Engineer: The target is a HicB family antitoxin from a type II toxin-antitoxin system of Lactobacillus helveticus, possibly a single domain. Its site is largely helical, mixing aromatic and acidic side chains.

Target: MILYFEKFHKNSDNQYEVSFPDLEPYAATYGDTLEEAIQSAHDSLTGYLLTEEDFHEEVPTPTDDPEKFKLKEPNFLVPVQVDLQLEREKEENKLVKKKL

Starting minibinder, 83 residues: SELEEAIEDAHEAVDALMEQARRNHAAEVVLEILDSLDEIADSLEEEVEENPGELDPETAERLRVVKRGIVFLRRLMIGRLSR

Backbone model:
Amino acid sequence: MILYFEKFHKNSDNQYEVSFPDLEPYAATYGDTLEEAIQSAHDSLTGYLLTEEDFHEEVPTPTDDPEKFKLKEPNFLVPVQVDLQLEREKEENKLVKKKL
Amino acid sequence: SELEEAIEDAHEAVDALMEQARRNHAAEVVLEILDSLDEIADSLEEEVEENPGELDPETAERLRVVKRGIVFLRRLMIGRLSR
Repeated sequence: MILYFEKFHKNSDNQYEVSFPDLEPYAATYGDTLEEAIQSAHDSLTGYLLTEEDFHEEVPTPTDDPEKFKLKEPNFLVPVQVDLQLEREKEENKLVKKKL
Repeated sequence: SELEEAIEDAHEAVDALMEQARRNHAAEVVLEILDSLDEIADSLEEEVEENPGELDPETAERLRVVKRGIVFLRRLMIGRLSR
């Protein structure tokens, strides 16, 4: 399990823009609703981590104290947790099924 | 060199595409562009293998960054289309 904090920003089109302060500019995404943005951020973080693992790259160590981020209102933080081994297995099963 | 310039151009194209992907819903358009960039990156990789030692380490690393960017963006766009 790997945990990163994500930062939410609601833009002028009422979409939630999501970034990962420890990974910026990587894994940034968005959603039209909060629920969609949370799901999209999980997918984006997962895809980023899987890709870096594929290429044997090291990723930044997660910041574990959210007070260390300099947030401006109305931005807010949400923790995102990824089981990378499980997500890898899901992706591999999907590829096997598609080849059939 | 022409090879170094082509790698830098591909890197800039992936960066621009990543910024575009953050801001809009054009997943199918992004995937079509990624298919083209993937072909370019494969050709550049072959040229690097045929000319070992022609690139400095930093430029060779940029080609790896290009390939990682393509893989990541493809995963992201496929995820969006699955929603």

Analyst: Every structure and binding outcome here comes from prediction, with nothing measured. The binder docks mainly through helix 3. Each trial mutates the reference, meaning the best binder so far, and is compared with it.

Engineer: Trial 1 is K67→L in helix 3, where lysine rests against target F55. What happens?

Analyst: Predicted binding is about the same. Leucine also meets F55, suggesting that contact needs no charge. The reference stays.

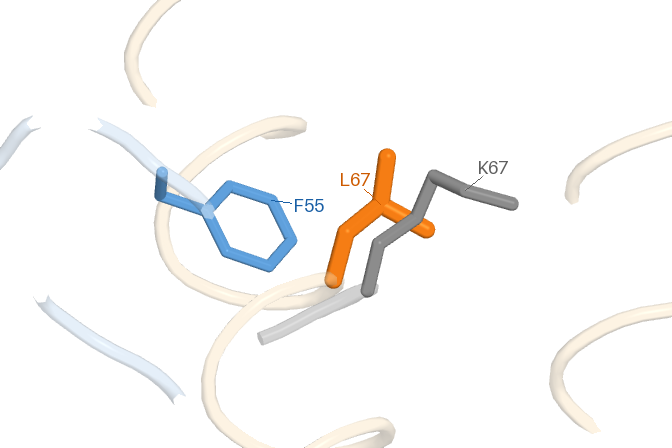
K67→L beside target F55, with the old side chain gray, the new one orange and the target blue. Here and below, any dashes link polar atoms that lie close in one sampled model; some don't hold up in repeat predictions, and the text doesn't count them.

Engineer: And R22→K in helix 1? Arginine touches target A28 and hydrogen-bonds to the backbone of target P25.

Analyst: It ties in silico and isn't kept. Lysine loses that bond but lies against target A28 and Y30, perhaps an even trade.

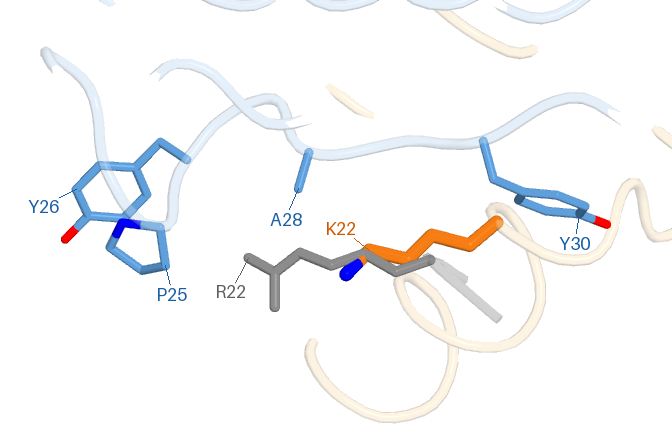
R22→K with target P25, Y26, A28 and Y30.

Engineer: E61→I replaces a helix 3 glutamate near the like charge of target E57.

Analyst: The prediction hardly moves, so glutamate stays. Isoleucine finds no lasting contact, and the repulsion probably costs little.

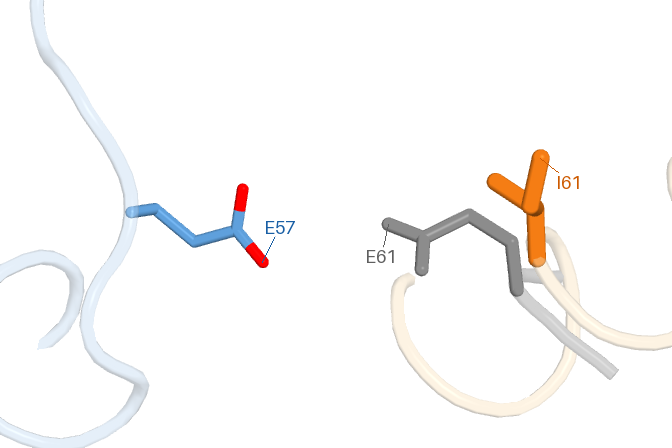
E61→I with target E57.

Engineer: What about R83→K? This terminal arginine touches target Q39 and forms a salt bridge with target D43.

Analyst: Modelled binding is level, leaving the reference unchanged. Lysine gives up Q39 but keeps the bridge, so either positive residue seems adequate.

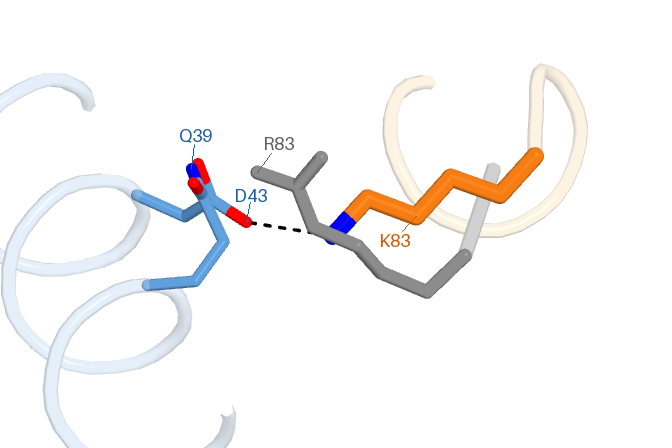
R83→K with target Q39 and D43.

Engineer: Trial 5 combines R22→K, K67→R and R68→E. In helix 3, R68 bridges to target E52 and E57 and, like K67, leans on target F55.

Analyst: It is predicted to bind worse and is dropped. No reliable pose emerges. Glutamate facing two acids plausibly repels them, though no mutation is isolated.

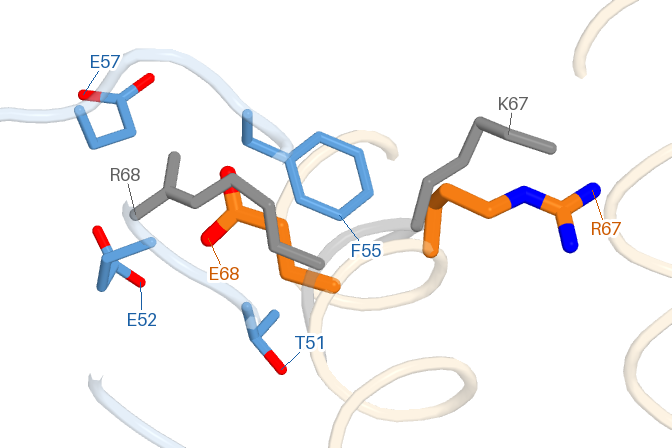
R68→E and K67→R with target T51, E52, F55 and E57.

Engineer: F72→Q changes a helix 3 ring lying across target S44, G47, Y48 and T51.

Analyst: That underperforms in silico, and the binder's placement becomes uncertain. Glutamine probably cannot replace a broad nonpolar face over the target's glycine. F72 stays.

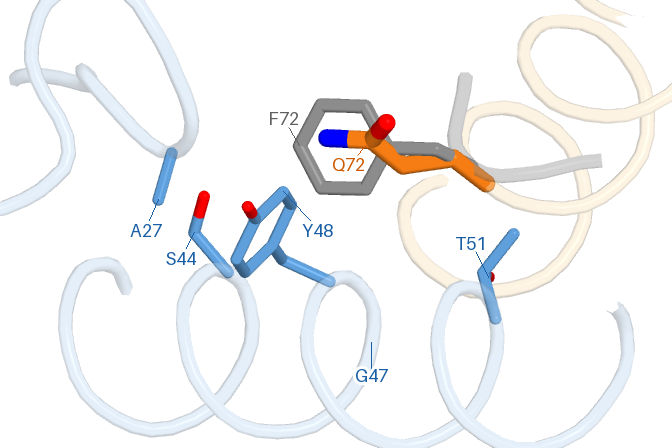
F72→Q with target A27, S44, G47, Y48 and T51.

Engineer: How about G79→Y? This helix 3 glycine has no stable target contact.

Analyst: It is predicted to bind far better and becomes the reference. Tyrosine settles against target D43 and T46, likely covering unused surface, and replacing glycine may also steady the helix. Binder R22 exchanges its hydrogen bond to target P25 for bonds with target A28 and Y30.

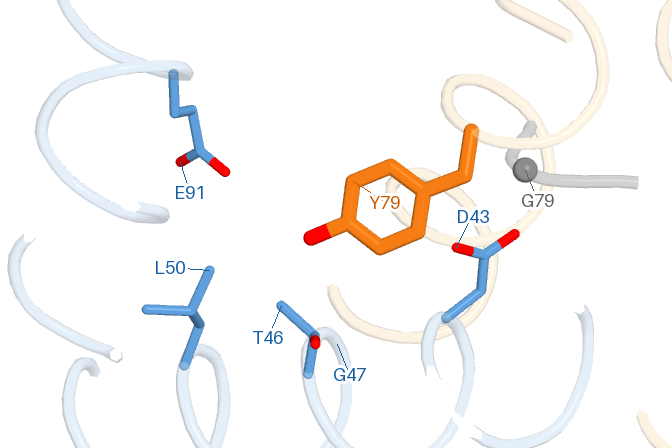
G79→Y with target D43, T46, G47, L50 and E91.

Engineer: Trial 8 makes R22→E, R68→E and R83→Y. These arginines engage target A28 and Y30, E52 and E57, and Q39 and D43, respectively.

Analyst: In silico it underperforms badly, with no dependable pose, and is discarded. Removing positive charge opposite an acidic site is a likely cause, but the effects can't be separated.

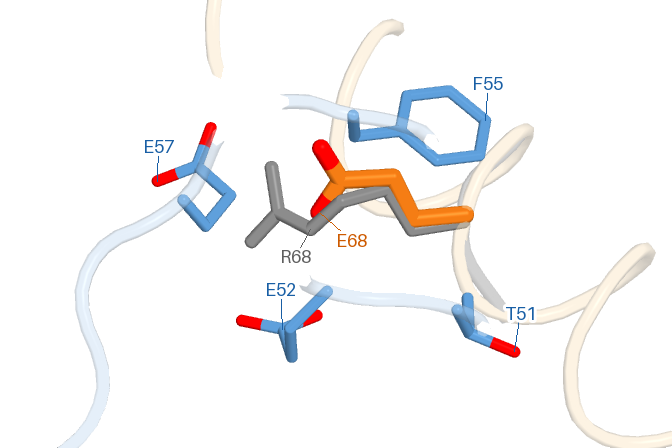
R68→E with target T51, E52, F55 and E57, the variant overlaid on the earlier design's pose.

Engineer: Next come R22→A, N24→D and K67→L. R22 bonds to target A28 and Y30, loop residue N24 grazes that same Y30, and K67 meets target F55.

Analyst: Together they outperform the reference in silico, and all carry forward. Alanine keeps A28, aspartate still grazes Y30, and leucine keeps F55. Binder H25 now hydrogen-bonds to target T29 and engages Y30 through packing and a backbone hydrogen bond. The loop may be settling closer, though no single mutation earns the credit.

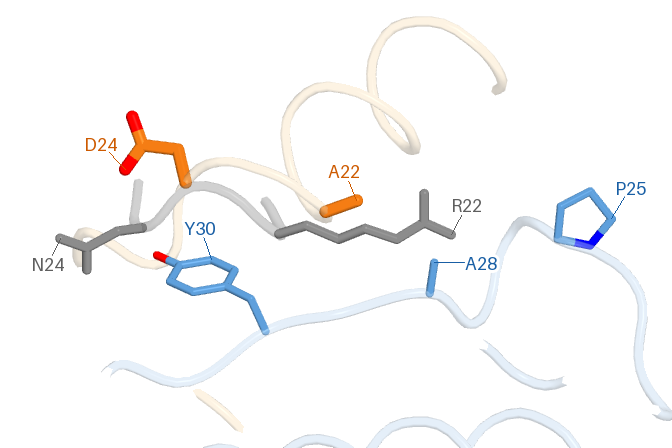
R22→A and N24→D with target P25, A28 and Y30.

Engineer: Then H25→R, at that loop contact with target T29 and Y30?

Analyst: The variant is predicted to bind worse, so histidine stays. Arginine holds no steady contact, suggesting the compact ring fits where a long, flexible chain doesn't.

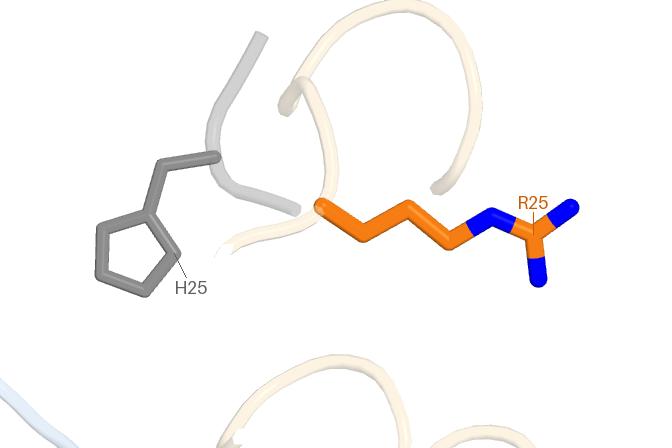
H25→R, with the old binder overlaid on the new pose.

Engineer: Y79→R replaces the ring against target D43 and T46.

Analyst: It underperforms in silico and isn't adopted. Arginine keeps T46 and gains salt bridges to target E87 and E91, but leaves D43. Those charge pairs apparently don't repay the lost ring packing.

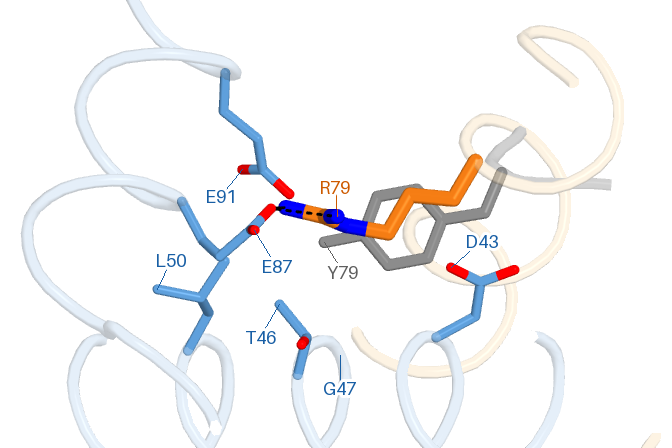
Y79→R with target D43, T46, G47, L50, E87 and E91.

Engineer: What does R64→S do? This helix 3 arginine bridges to target E57, rests on target F55 and hydrogen-bonds to its backbone.

Analyst: It is predicted to bind far worse. Serine only brushes those residues, probably lacking both the reach and the charge. R64 remains.

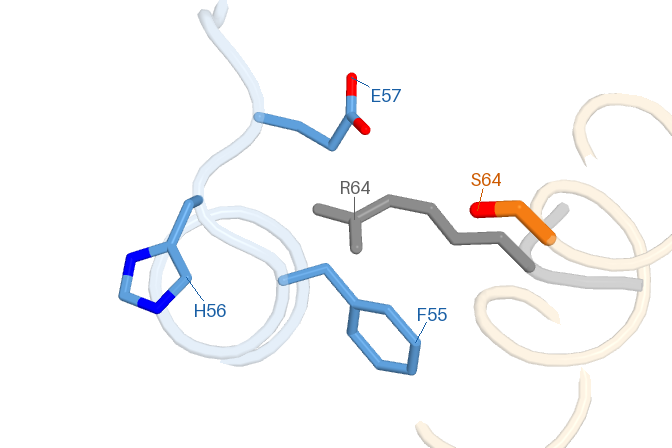
R64→S with target F55, H56 and E57.

Engineer: Trial 13 has A22→W, L67→V and F72→H. A22 touches target A28, L67 target F55, and F72 now target Y26, G47, Y48 and T51.

Analyst: This set underperforms by a wide margin in silico and is dropped. Tryptophan finds no steady partner, while valine keeps F55. Histidine bonds to the target backbone at S44 and Y48 but loses Y26 and T51. Binder H25 and R64 also lose hydrogen bonds, so the damage may be shared.

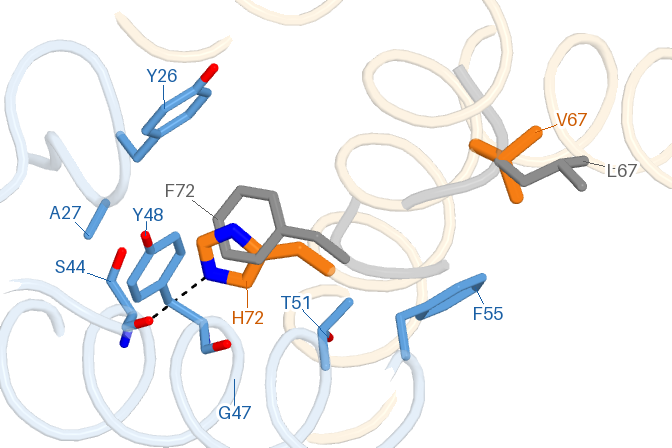
F72→H and L67→V with target Y26, A27, S44, G47, Y48, T51 and F55.

Engineer: And R23→K, R68→G and Y79→W? R23 in helix 1 skims target Y30, R68 pairs with target E52 and E57, and Y79 covers target D43 and T46.

Analyst: The combination is predicted to bind far worse, without a trustworthy pose. Glycine cannot form salt bridges and may loosen the helix, but the other mutations could contribute. The reference holds.

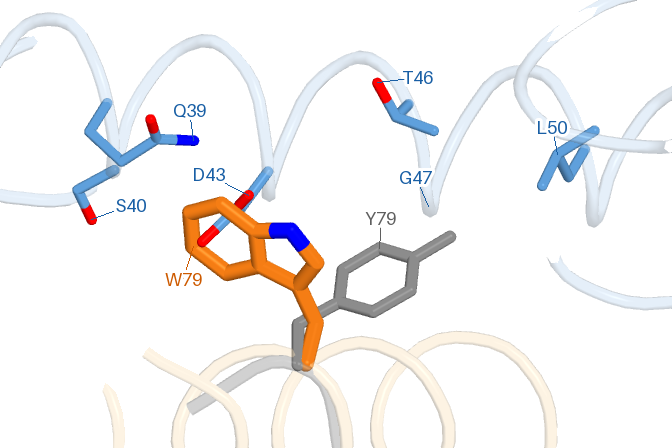
Y79→W with target Q39, S40, D43, T46, G47 and L50, the variant overlaid on the earlier design's pose.

Engineer: Trial 15 is M18→S, I33→A and A41→V. M18 in helix 1 sits against target Y26, while the other two, in helix 2, have no regular target contact.

Analyst: It underperforms in silico and is set aside. Serine scarcely reaches Y26, and binder H25 loses target T29 and Y30. Either lost methionine packing or a shift within the binder could explain it.

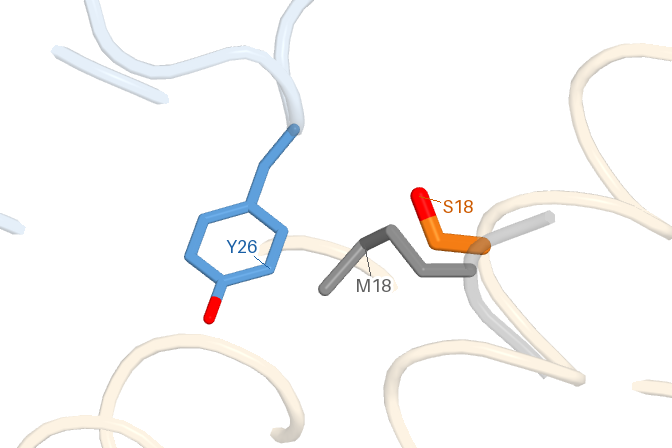
M18→S with target Y26.

Engineer: What about L67→F, where leucine meets target F55?

Analyst: Phenylalanine is predicted to bind worse, so leucine stays. The ring still touches F55, but binder R64 stops packing there and binder H25 loses its bond to target T29. The extra bulk may shift the fit.

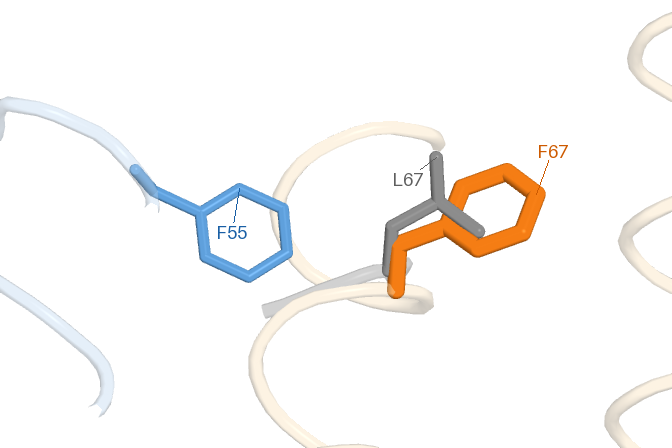
L67→F with target F55.

Engineer: Trial 17 brings D24→M, R68→L and R75→H. D24 grazes target Y30, and R68 bridges to target E52 and E57. R75 in helix 3 lies on target G47 and L50, hydrogen-bonds to target T51 and pairs with target D54 and E91.

Analyst: It underperforms heavily in silico and isn't kept. No convincing placement appears. Losing both arginines' salt bridges is a plausible cause, though R75's share is unknown.

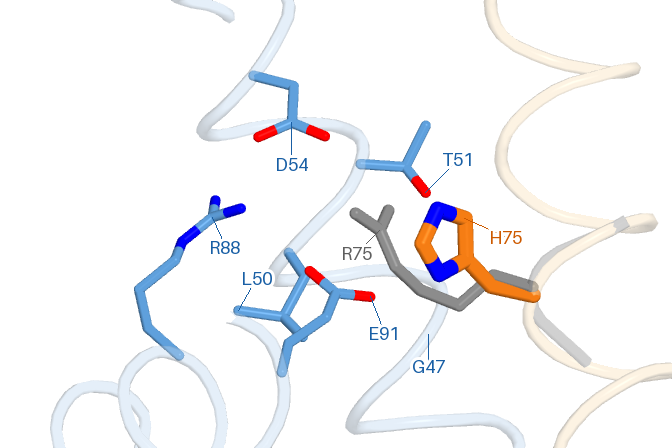
R75→H with target G47, L50, T51, D54, R88 and E91, the variant overlaid on the earlier design's pose.

Engineer: And R68→W alone, replacing the arginine against target E52, F55 and E57?

Analyst: It is predicted to bind far worse, and the docking is unresolved. A large neutral ring apparently cannot stand in for a flexible positive chain between two acids. R68 stays.

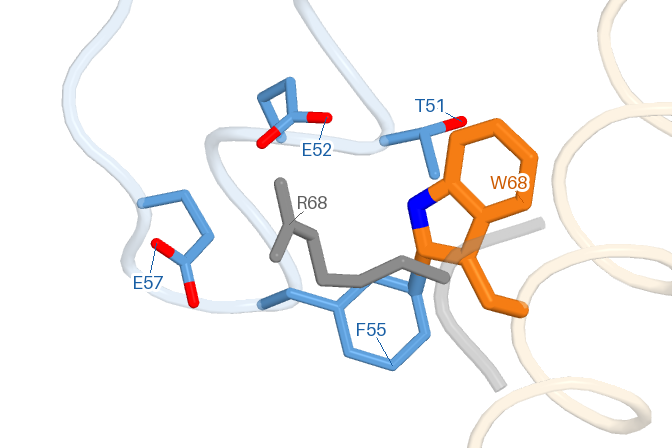
R68→W with target T51, E52, F55 and E57.

Engineer: Which design comes out best?

Analyst: The one from trial 9, carrying R22→A, N24→D, K67→L and G79→Y. It is predicted to bind far better than the start, with a confidently modelled interface.

Final sequence: SELEEAIEDAHEAVDALMEQAARDHAAEVVLEILDSLDEIADSLEEEVEENPGELDPETAERLRVVLRGIVFLRRLMIYRLSR

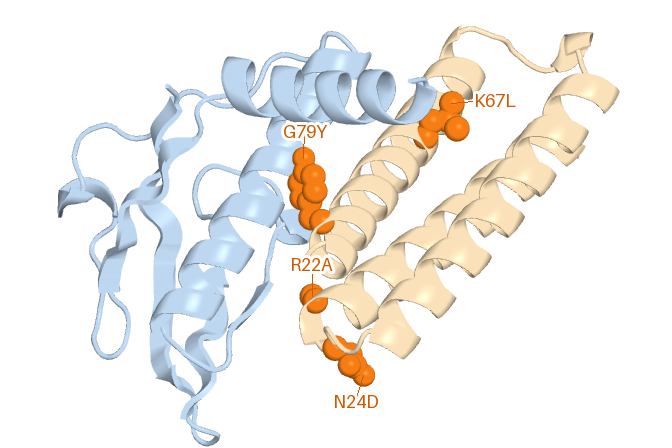
The final complex, with the target pale blue, the binder pale orange and side chains that differ from the start as orange spheres.

Engineer: What does this target want from a binder?

Analyst: The predictions favor a helix that combines long positive side chains with aromatic packing. Binder R64 and R68 meet the acidic patch around target E57, while binder F72 and Y79 cover the target helix from D43 to T51. Binder R75 and R83 add salt bridges, although R75 is never mutated alone and lysine serves about as well at 83.

Beside target F55, they favor leucine over phenylalanine at binder position 67. Away from helix 3, they favor binder H25 against target T29 and Y30, with binder M18 and A22 as plausible but unisolated supports. They disfavor shortening binder position 64, removing the positive charge at 68, placing polar residues at 72, and putting arginine at 25 or 79.